The target is a glutathione-dependent peroxiredoxin from Alphaproteobacteria, one of a family of enzymes that reduce peroxides. The site was a patch of helical surface and the loops around it, with exposed hydrophobic side chains set among polar and charged ones.

Target sequence: MSLKKGDCFPNVSFYRMNDGSPEKVNSVDLFNKKKIILVGVPGAFTPTCTNEHLPGYIKHFESFKSKGIQEIFFISVNDPFVMQKWGDSVDKNQLKFIADSDGEFMNSSGFMVDLSAAGLGKRLSRFSMLVDDGLIKEIFDENGPGLEKSKAEILFESI

Starting binder, an 83-residue minibinder: MTDDERIAKIRRQTNKLWAKQLRKAAERTDLSPEERKVLDVFIEKLEKDEKGVSFREAYKVALKKAEEEGLTNLIEFLRLYDI

The predicted pose of the binder on its target:
């Protein structure tokens, strides 16, 4: 069953870069006592992710902070080295970049899409999610790589 | 640099990269002359982008044109790049 509004965010591990090395972090610890946004993308450096989806969250960053959002995370199944490089190329240290490189979240969430025809393999579908102290308050899942309902402005209006 | 200027720079850079990649992929794809003409309009828009145009908006225009003209192989090709 796919994650839905009202579910607890699953207890899974991600990776992030910490001082030059991958660091394994647990979702429970990462989101504990925080109101956060999690944005899922099919992949770092891909056109829609880089050109539209991520820039929307850059533009709305201060507005989200004024609504009490403490952190905005971008996640894909790319490894943490790729995610760090992508973040460095597009962000001025506002957004956080994490890797579901073991696929633990992809496999437990129901947000997996098979993009093998495009040469990408199994990837996260594009989504946006509001998580308040581990409780999922909103989900906008594209069920694929498209960008319609997971835009920053749509999530912003729902808060 | 403003957020708008930074976003435009990101778009120009990524559009030029993806134009190059699309040209290479098109060389290995069985597209008719009519399909190639529609695809070339899309690729040229990305390649010559000086203003930071939206890849997704340019993509949607190309896909709509391909659908209106029944360009089946181009539709399948373009859907691989809705990412």
């Amino acid at each position: 069953m796919s994650l839905k509004k009202g579910d607890c965010f699953p207890n899974v591990s991600f990776y992030r870069m910490n001082d030059g090395s991958p660091e394994k972090v647990n979702s429970v610890d990462l989101f504990n006592k925080k109101k956060i946004i999690l944005v899922g993308v099919p992949g770092a450096f891909t056109p829609t992710c880089t050109n539209e989806h991520l820039p929307g969250y850059i533009k709305h960053f201060e507005s989200f902070k004024s609504k009490g959002i403490q952190e905005i995370f971008f996640i894909s199944v790319n490894d943490p080295f790729v995610m760090q490089k992508w973040g460095d190329s597009v962000d001025k240290n506002q957004l956080k970049f994490i890797a579901d490189s073991d696929g633990e979240f992809m496999n437990s969430s129901g947000f997996m899409v098979d993009l093998s025809a495009a040469g990408l393999g199994k990837r996260l579908s594009r989504f946006s999610m509001l998580v308040d102290d581990g409780l999922i308050k909103e989900i906008f899942d594209e069920n694929g790589p498209g960008l319609e309902k997971s835009k920053a402005e749509i999530l912003f209006e729902s808060i | 640099m403003t957020d708008d200027e930074r976003i435009a720079k990101i778009r120009r850079q990524t559009n030029k990269l993806w134009a190059k990649q699309l040209r290479k992929a098109a060389e290995r794809t069985d597209l008719s002359p009519e399909e190639r003409k529609v695809l070339d309009v899309f690729i040229e828009k990305l390649e010559k982008d000086e203003k930071g145009v939206s890849f997704r908006e340019a993509y949607k225009v190309a896909l709509k044109k391909a659908e209106e003209e029944g360009l089946t192989n181009l539709i399948e090709f373009l859907r691989l790049y809705d990412i």

All structures and binding effects described here were predicted by computation, and none was measured. At the start, the binder's first helix lay along the target's P47, T50, N51, P55 and V90. R56 in its third helix reached the target loop around L147, and its C-terminal I83 sat against the target's T46, L120 and P145. Each variant carried mutations in the binder, made on the best design so far and compared with it.

R11H/R56D ranked far worse. R11, in the first helix, had formed a hydrogen bond to the target's N51 backbone and a salt bridge with E52, while R56 had paired with the target's E148. The variant could not be placed reliably on the target. Removing both arginines and putting an aspartate near acidic residues probably spoiled the charge match.

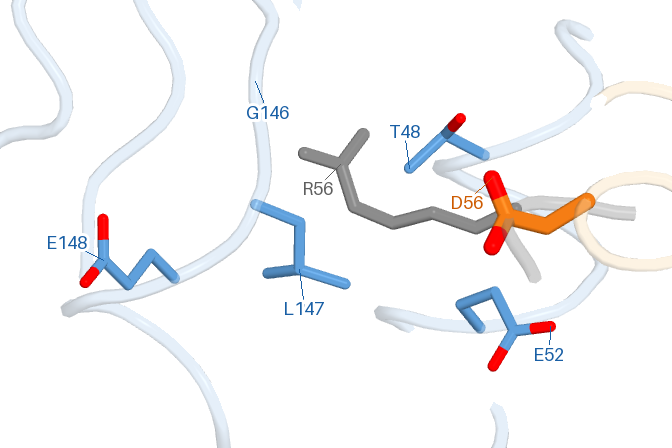
R56D beside target T48, E52, L147 and E148, with the old side chain gray, the new one orange and target residues blue. In every panel, a dashed line is a polar contact in that particular model; the text counts only contacts that most of the models share.

R6K/W18Y left predicted binding about the same. In the first helix, R6 had made hydrogen bonds to the target's Q94 and V90 backbone, whereas lysine only grazed Q94. Tyrosine kept the tryptophan's contact with target P47 and its bond to the F45 backbone, and traded contact with T46 for a hydrogen bond to T50. Gains and losses may have cancelled, and the starting design was retained.

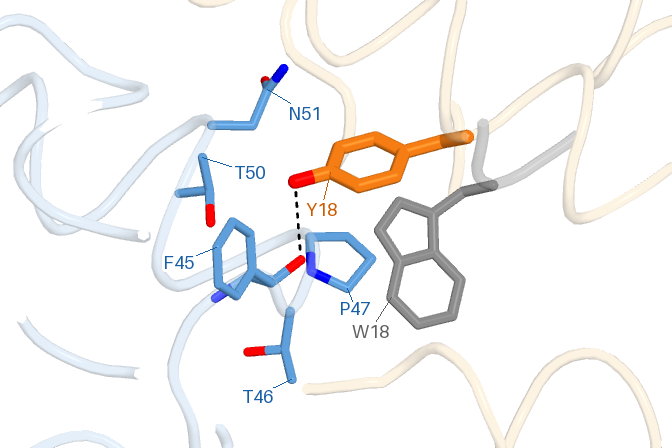
W18Y with target F45, T46, P47 and T50.

D3Y/D82V was predicted to diminish binding greatly. D3, near the start of the first helix, had touched target I58 and paired with K92. D82, in the C-terminal tail, had only brushed the target's T48, P145 and G146. With no trustworthy model of the new complex, these modest contacts left the size of the loss unexplained.

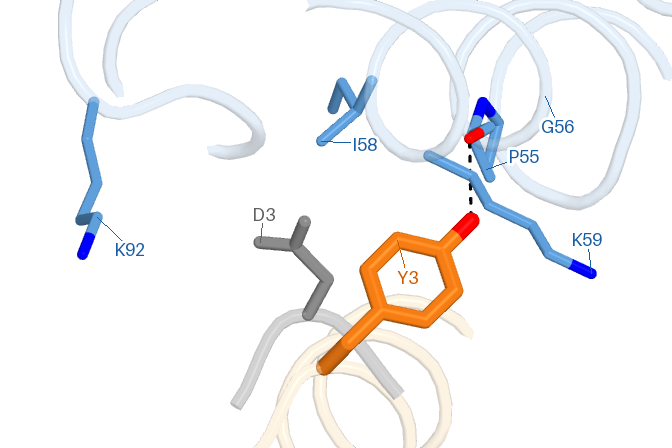
D3Y near target I58, K59 and K92.

I10M/S54Q ranked better and became the best design so far. In the first helix, I10 had touched the target's V90, and the longer, flexible methionine also reached T50 and S89, plausibly filling that surface more fully. In the binder's loop, glutamine lost the hydrogen bond that S54 had made to target E52. Elsewhere, D3 and D4 lost their salt bridges, while R56 and D82 now made hydrogen bonds to target T48, so the gain could not be assigned to one contact.

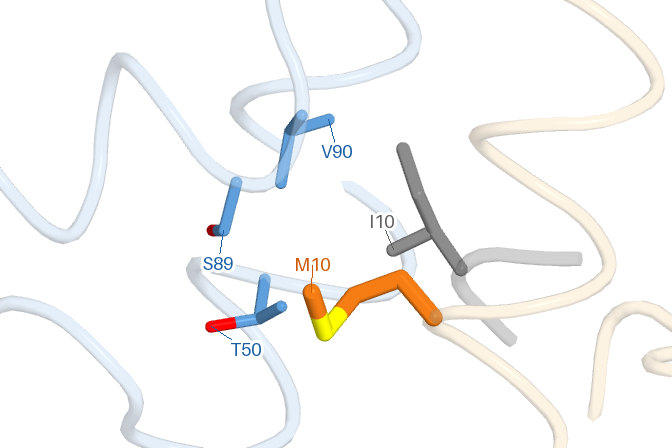
I10M against target T50, S89 and V90.

With Q13E/D82E, the modelled interaction became much weaker. Position 13 of the first helix had no lasting target contact before or after. D82 had been lying against the target's T48 and G146, bonded to T48 and, through its own backbone, to R126 and G146. Glutamate bonded to T48 through its backbone and reached the L147 backbone, but lost the close fit against T48 and the bond to G146. The extra methylene may have been too much for this spot.

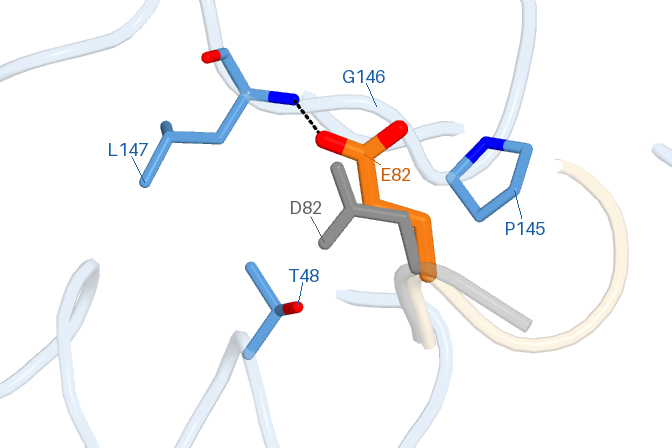
D82E among target T48, P145, G146 and L147.

M10W/Q54S gave a large predicted loss, with no dependable binding position. Serine merely restored the starting residue at a loop position where glutamine hardly met target E52. Suspicion therefore fell on the tryptophan, whose rigid rings may not have fitted where methionine lay across the target's T50, S89 and V90.

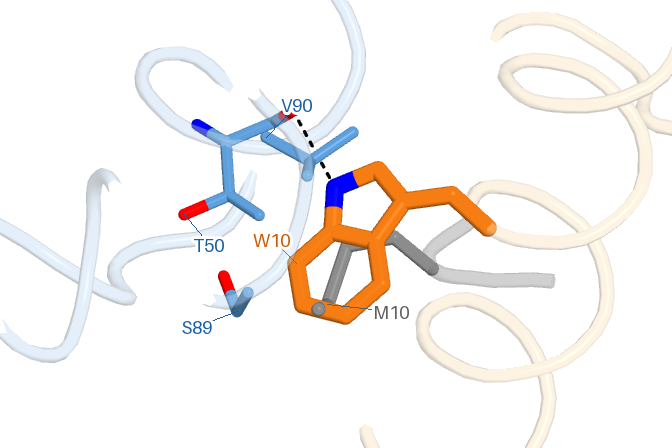
M10W with target T50, S89 and V90.

M10L/R11E also ranked far worse. Leucine still touched the target's T50 and V90 but fell short of S89. Glutamate stayed against target N51 without the arginine's hydrogen bond to its backbone. A carboxylate cannot donate that bond, and its charge was probably unwelcome near the target's E52.

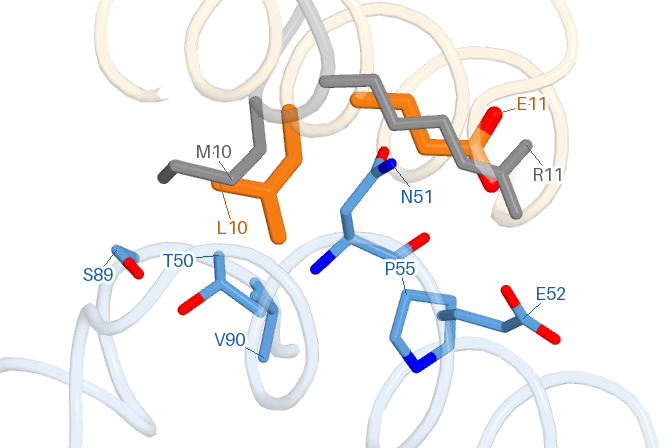
M10L/R11E with target T50, N51, E52, S89 and V90.

For W18F/D82Q, the prediction was a steep drop in binding. W18 had rested on target P47, and D82 had held the tail against T48 and G146. No convincing complex emerged. Since tyrosine had been tolerated at position 18 in an earlier pair, the longer, uncharged residue at 82 seemed the likelier cause.

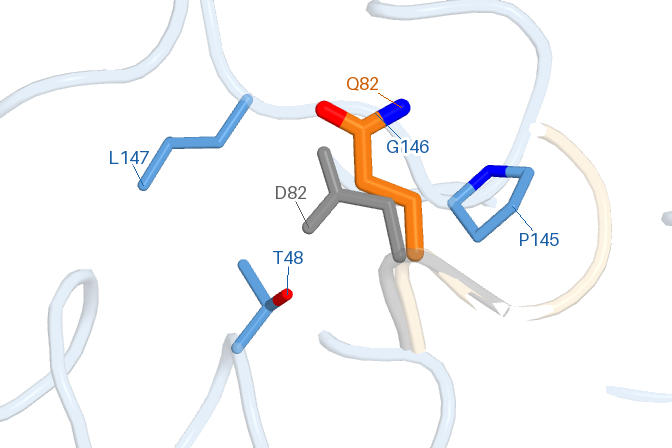
D82Q near target T48, G146 and L147.

R6Q/R11T ranked worse. R6 had been making hydrogen bonds to the target backbone at D88 and V90. Glutamine bonded to the S89 backbone instead and lost contact with K92. Threonine kept a hydrogen bond to target N51, though no longer the arginine's bond to its backbone, and binder M10 slipped off target S89. The shorter polar residues appeared to be only partial substitutes.

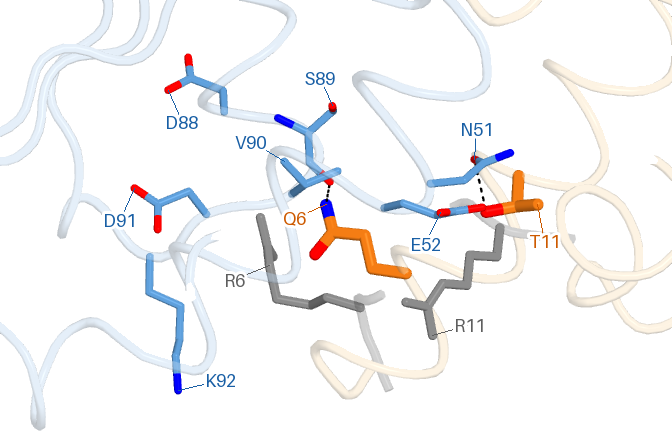
R6Q/R11T with target N51, D88, S89, V90 and K92.

M10L/T14N weakened the modelled interaction sharply, and the binder's placement became uncertain. One turn along the helix from M10, T14 had fitted against the target's P47 and N51. Asparagine lacks the threonine's methyl group and leucine the methionine's reach, so together they may have loosened the middle of the helix's contact face.

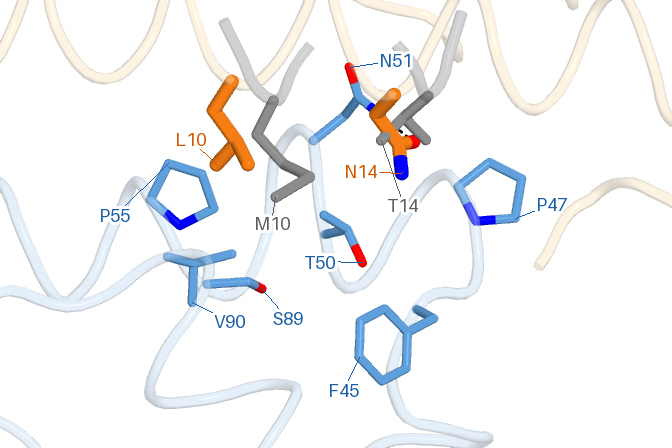
M10L/T14N with target P47, T50, N51, S89 and V90.

R56K/D82F produced a large predicted loss. R56 had made hydrogen bonds to target T48 and, through its backbone, to E52. Lysine touched E52 without either bond and sat near the target's like-charged K151. Phenylalanine lay against the target's T48, P145 and G146 but made none of the aspartate's hydrogen bonds. Nonpolar contact apparently could not replace this polar network, even though binder D3 and D4 regained their salt bridges.

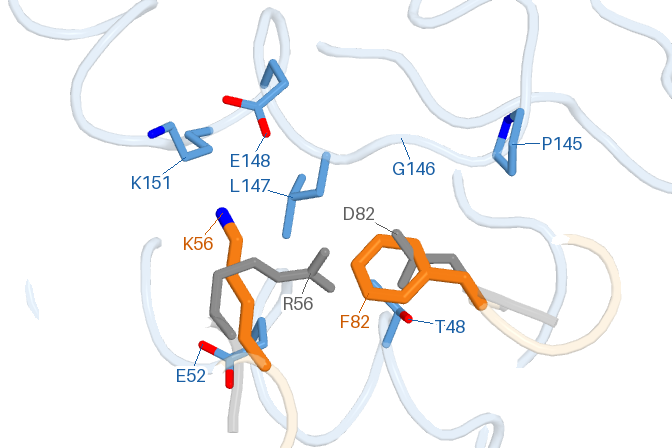
R56K/D82F with target T48, E52, P145, G146 and K151.

R11K/D82Y ranked far below the best design so far and yielded no reliable pose. Lysine preserved the charge at position 11 but not the guanidinium group with which arginine could reach the target's N51 backbone. Tyrosine put a large ring where aspartate had bonded to target T48. Either could have been responsible.

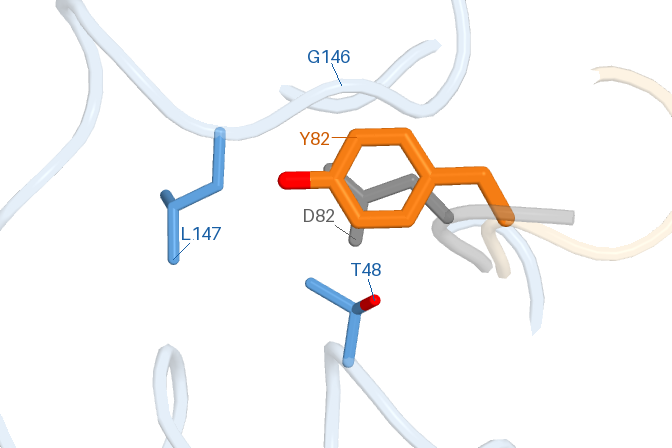
D82Y beside target T48, G146 and L147.

F55Y/D82H was predicted to diminish binding severely. F55, in the loop before the third helix, had touched the target's N51 and E52, and tyrosine added only a hydroxyl. Histidine replaced the tail's small carboxylate with a ring, arguably the more disruptive change, but the complex was too uncertain to show what either did.

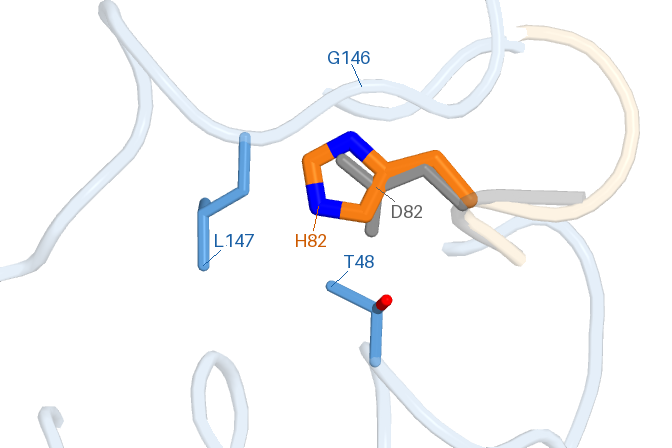
D82H beside target T48, G146 and L147.

With I7N/R11H, the modelled interaction grew weaker. I7 had covered target P55, and R11, a turn away, had held N51. Neither replacement kept a steady target contact. The binder shifted, and its M10 came away from the target's T50 and S89, suggesting that the two original side chains had helped seat the first helix.

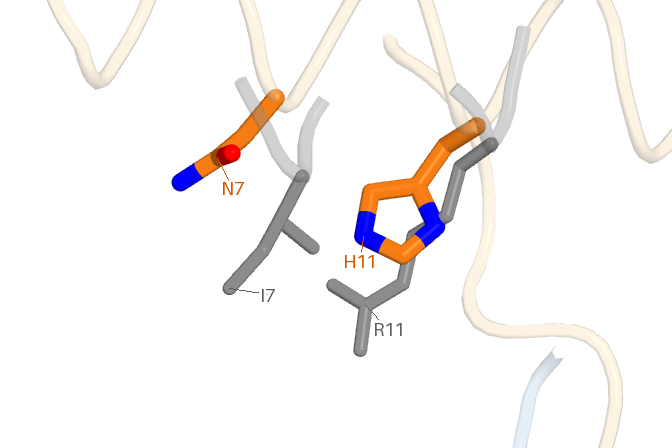
I7N/R11H, with the old binder laid onto the new pose and no target residue close enough to draw.

Q54S/I83V was predicted to boost binding and became the best design so far. Serine recovered the hydrogen bond to target E52 that glutamine had lacked, and binder R11 regained its salt bridge to the same residue. At the C-terminus, valine kept the isoleucine's contacts with the target's T46, L120 and P145 and its backbone bonds to T46 and R126. It also added a backbone-to-backbone hydrogen bond with target C49, perhaps because the smaller side chain let the terminus settle closer. Both mutations could have contributed.

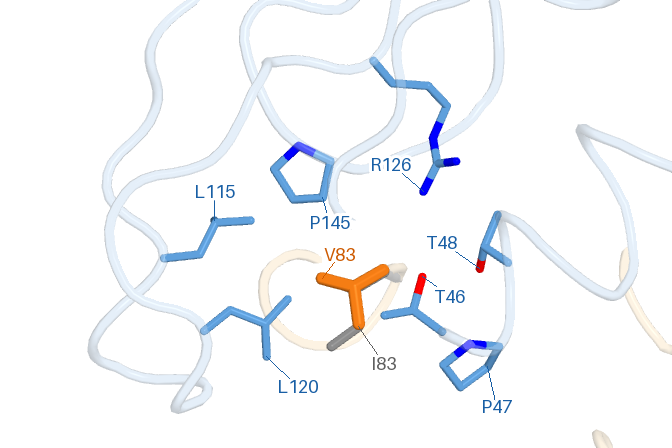
I83V among target T46, P47, L120, R126 and P145.

L80I/D82F ranked far worse, with no credible placement on the target. L80, in the fourth helix, had lain against the target's A117 and A118, and branching nearer the backbone may have disturbed that fit. Phenylalanine at 82 again removed the carboxylate next to target T48, as it had in an earlier large loss.

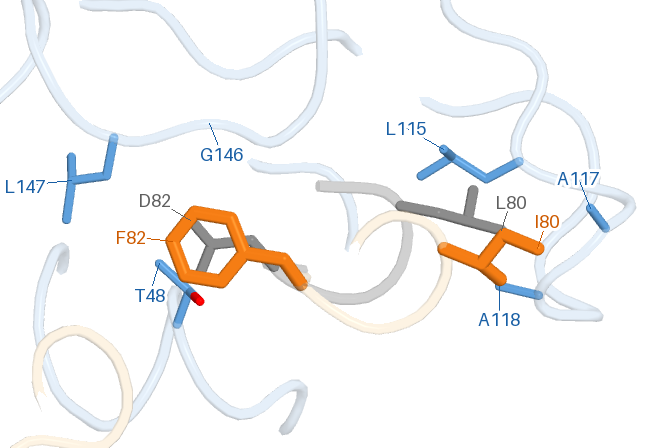
L80I/D82F with target T48, A117, A118 and G146.

D3I/F55Y gave a predicted gain and was carried forward. Isoleucine touched target I58 as the aspartate had, and a hydrocarbon is plausibly the better partner for that side chain. The ring at binder position 55 only skimmed target E52 before and after, while neighbouring R56 gained a hydrogen bond to the target's L147 backbone. These small changes did not reveal which mutation helped. Tolerance of Y55 here did, however, point toward D82H as the problem in the earlier pairing.

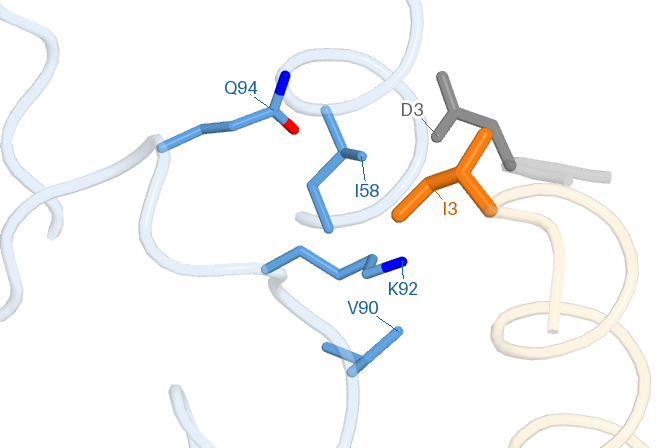
D3I near target I58, V90, K92 and Q94.

R11K/D82E made the modelled interaction far weaker, although both charges were conserved. Lysine still touched target N51 but lost the bond to its backbone and the salt bridge with E52. Binder T14 and N15 also let go of N51. Glutamate lost the close fit against target T48 and the backbone bond to R126. New contacts by binder W18 and Y55 around target F45 to P47 did not compensate, suggesting that side-chain shape mattered as well as charge.

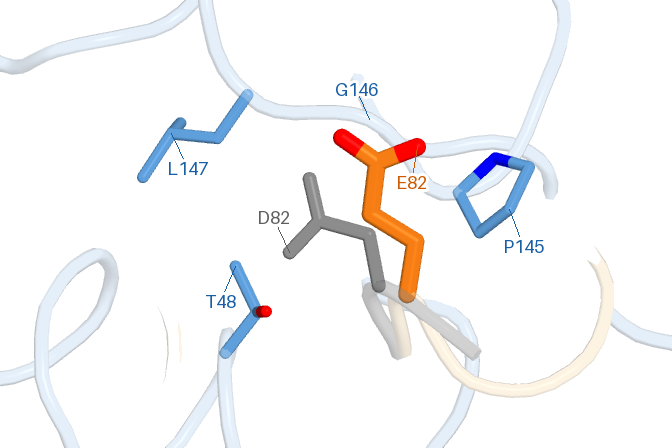
D82E with target T48, P145, G146 and L147.

The best design overall was the one produced by D3I/F55Y. It differed from the start by D3I/I10M/F55Y/I83V, with position 54 back at serine. It ranked far better than the starting design, and its interface was predicted with confidence.

Final binder sequence: MTIDERIAKMRRQTNKLWAKQLRKAAERTDLSPEERKVLDVFIEKLEKDEKGVSYREAYKVALKKAEEEGLTNLIEFLRLYDV

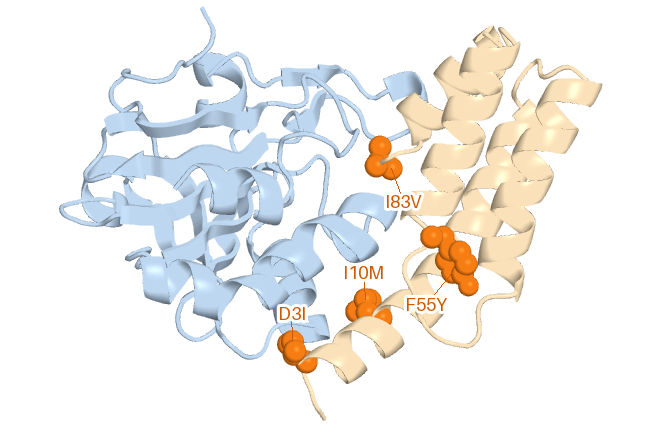
The final complex, with the target pale blue, the binder pale orange and the side chains that differ from the start as orange spheres.

Taken together, the predictions favored a first helix with nonpolar side chains of moderate size: I3 on target I58, I7 on P55, and a flexible M10 across T50 and S89. Binder T14 and an aromatic residue at 18 covered target P47, and R6 bonded to the target backbone at D88 and V90. The target's N51 and E52 were best served by arginine at binder position 11, supported by N15, a short serine at 54 and R56. At the other end, the predictions favored L80 against the target's A117 and A118, aspartate at 82 bonded to T48, and a compact terminal valine whose backbone met T46, C49 and R126.

The changes to avoid were replacements of binder R11 or D82, even by residues of the same charge, since every variant with one was predicted to bind more weakly. Losses also accompanied tryptophan or leucine at 10, asparagine at 7 or 14, tyrosine at 3, isoleucine at 80, and aspartate or lysine at 56. Because the mutations always came in pairs, these preferences remained inferences, strongest at positions 11 and 82, where the pattern recurred with many different partners.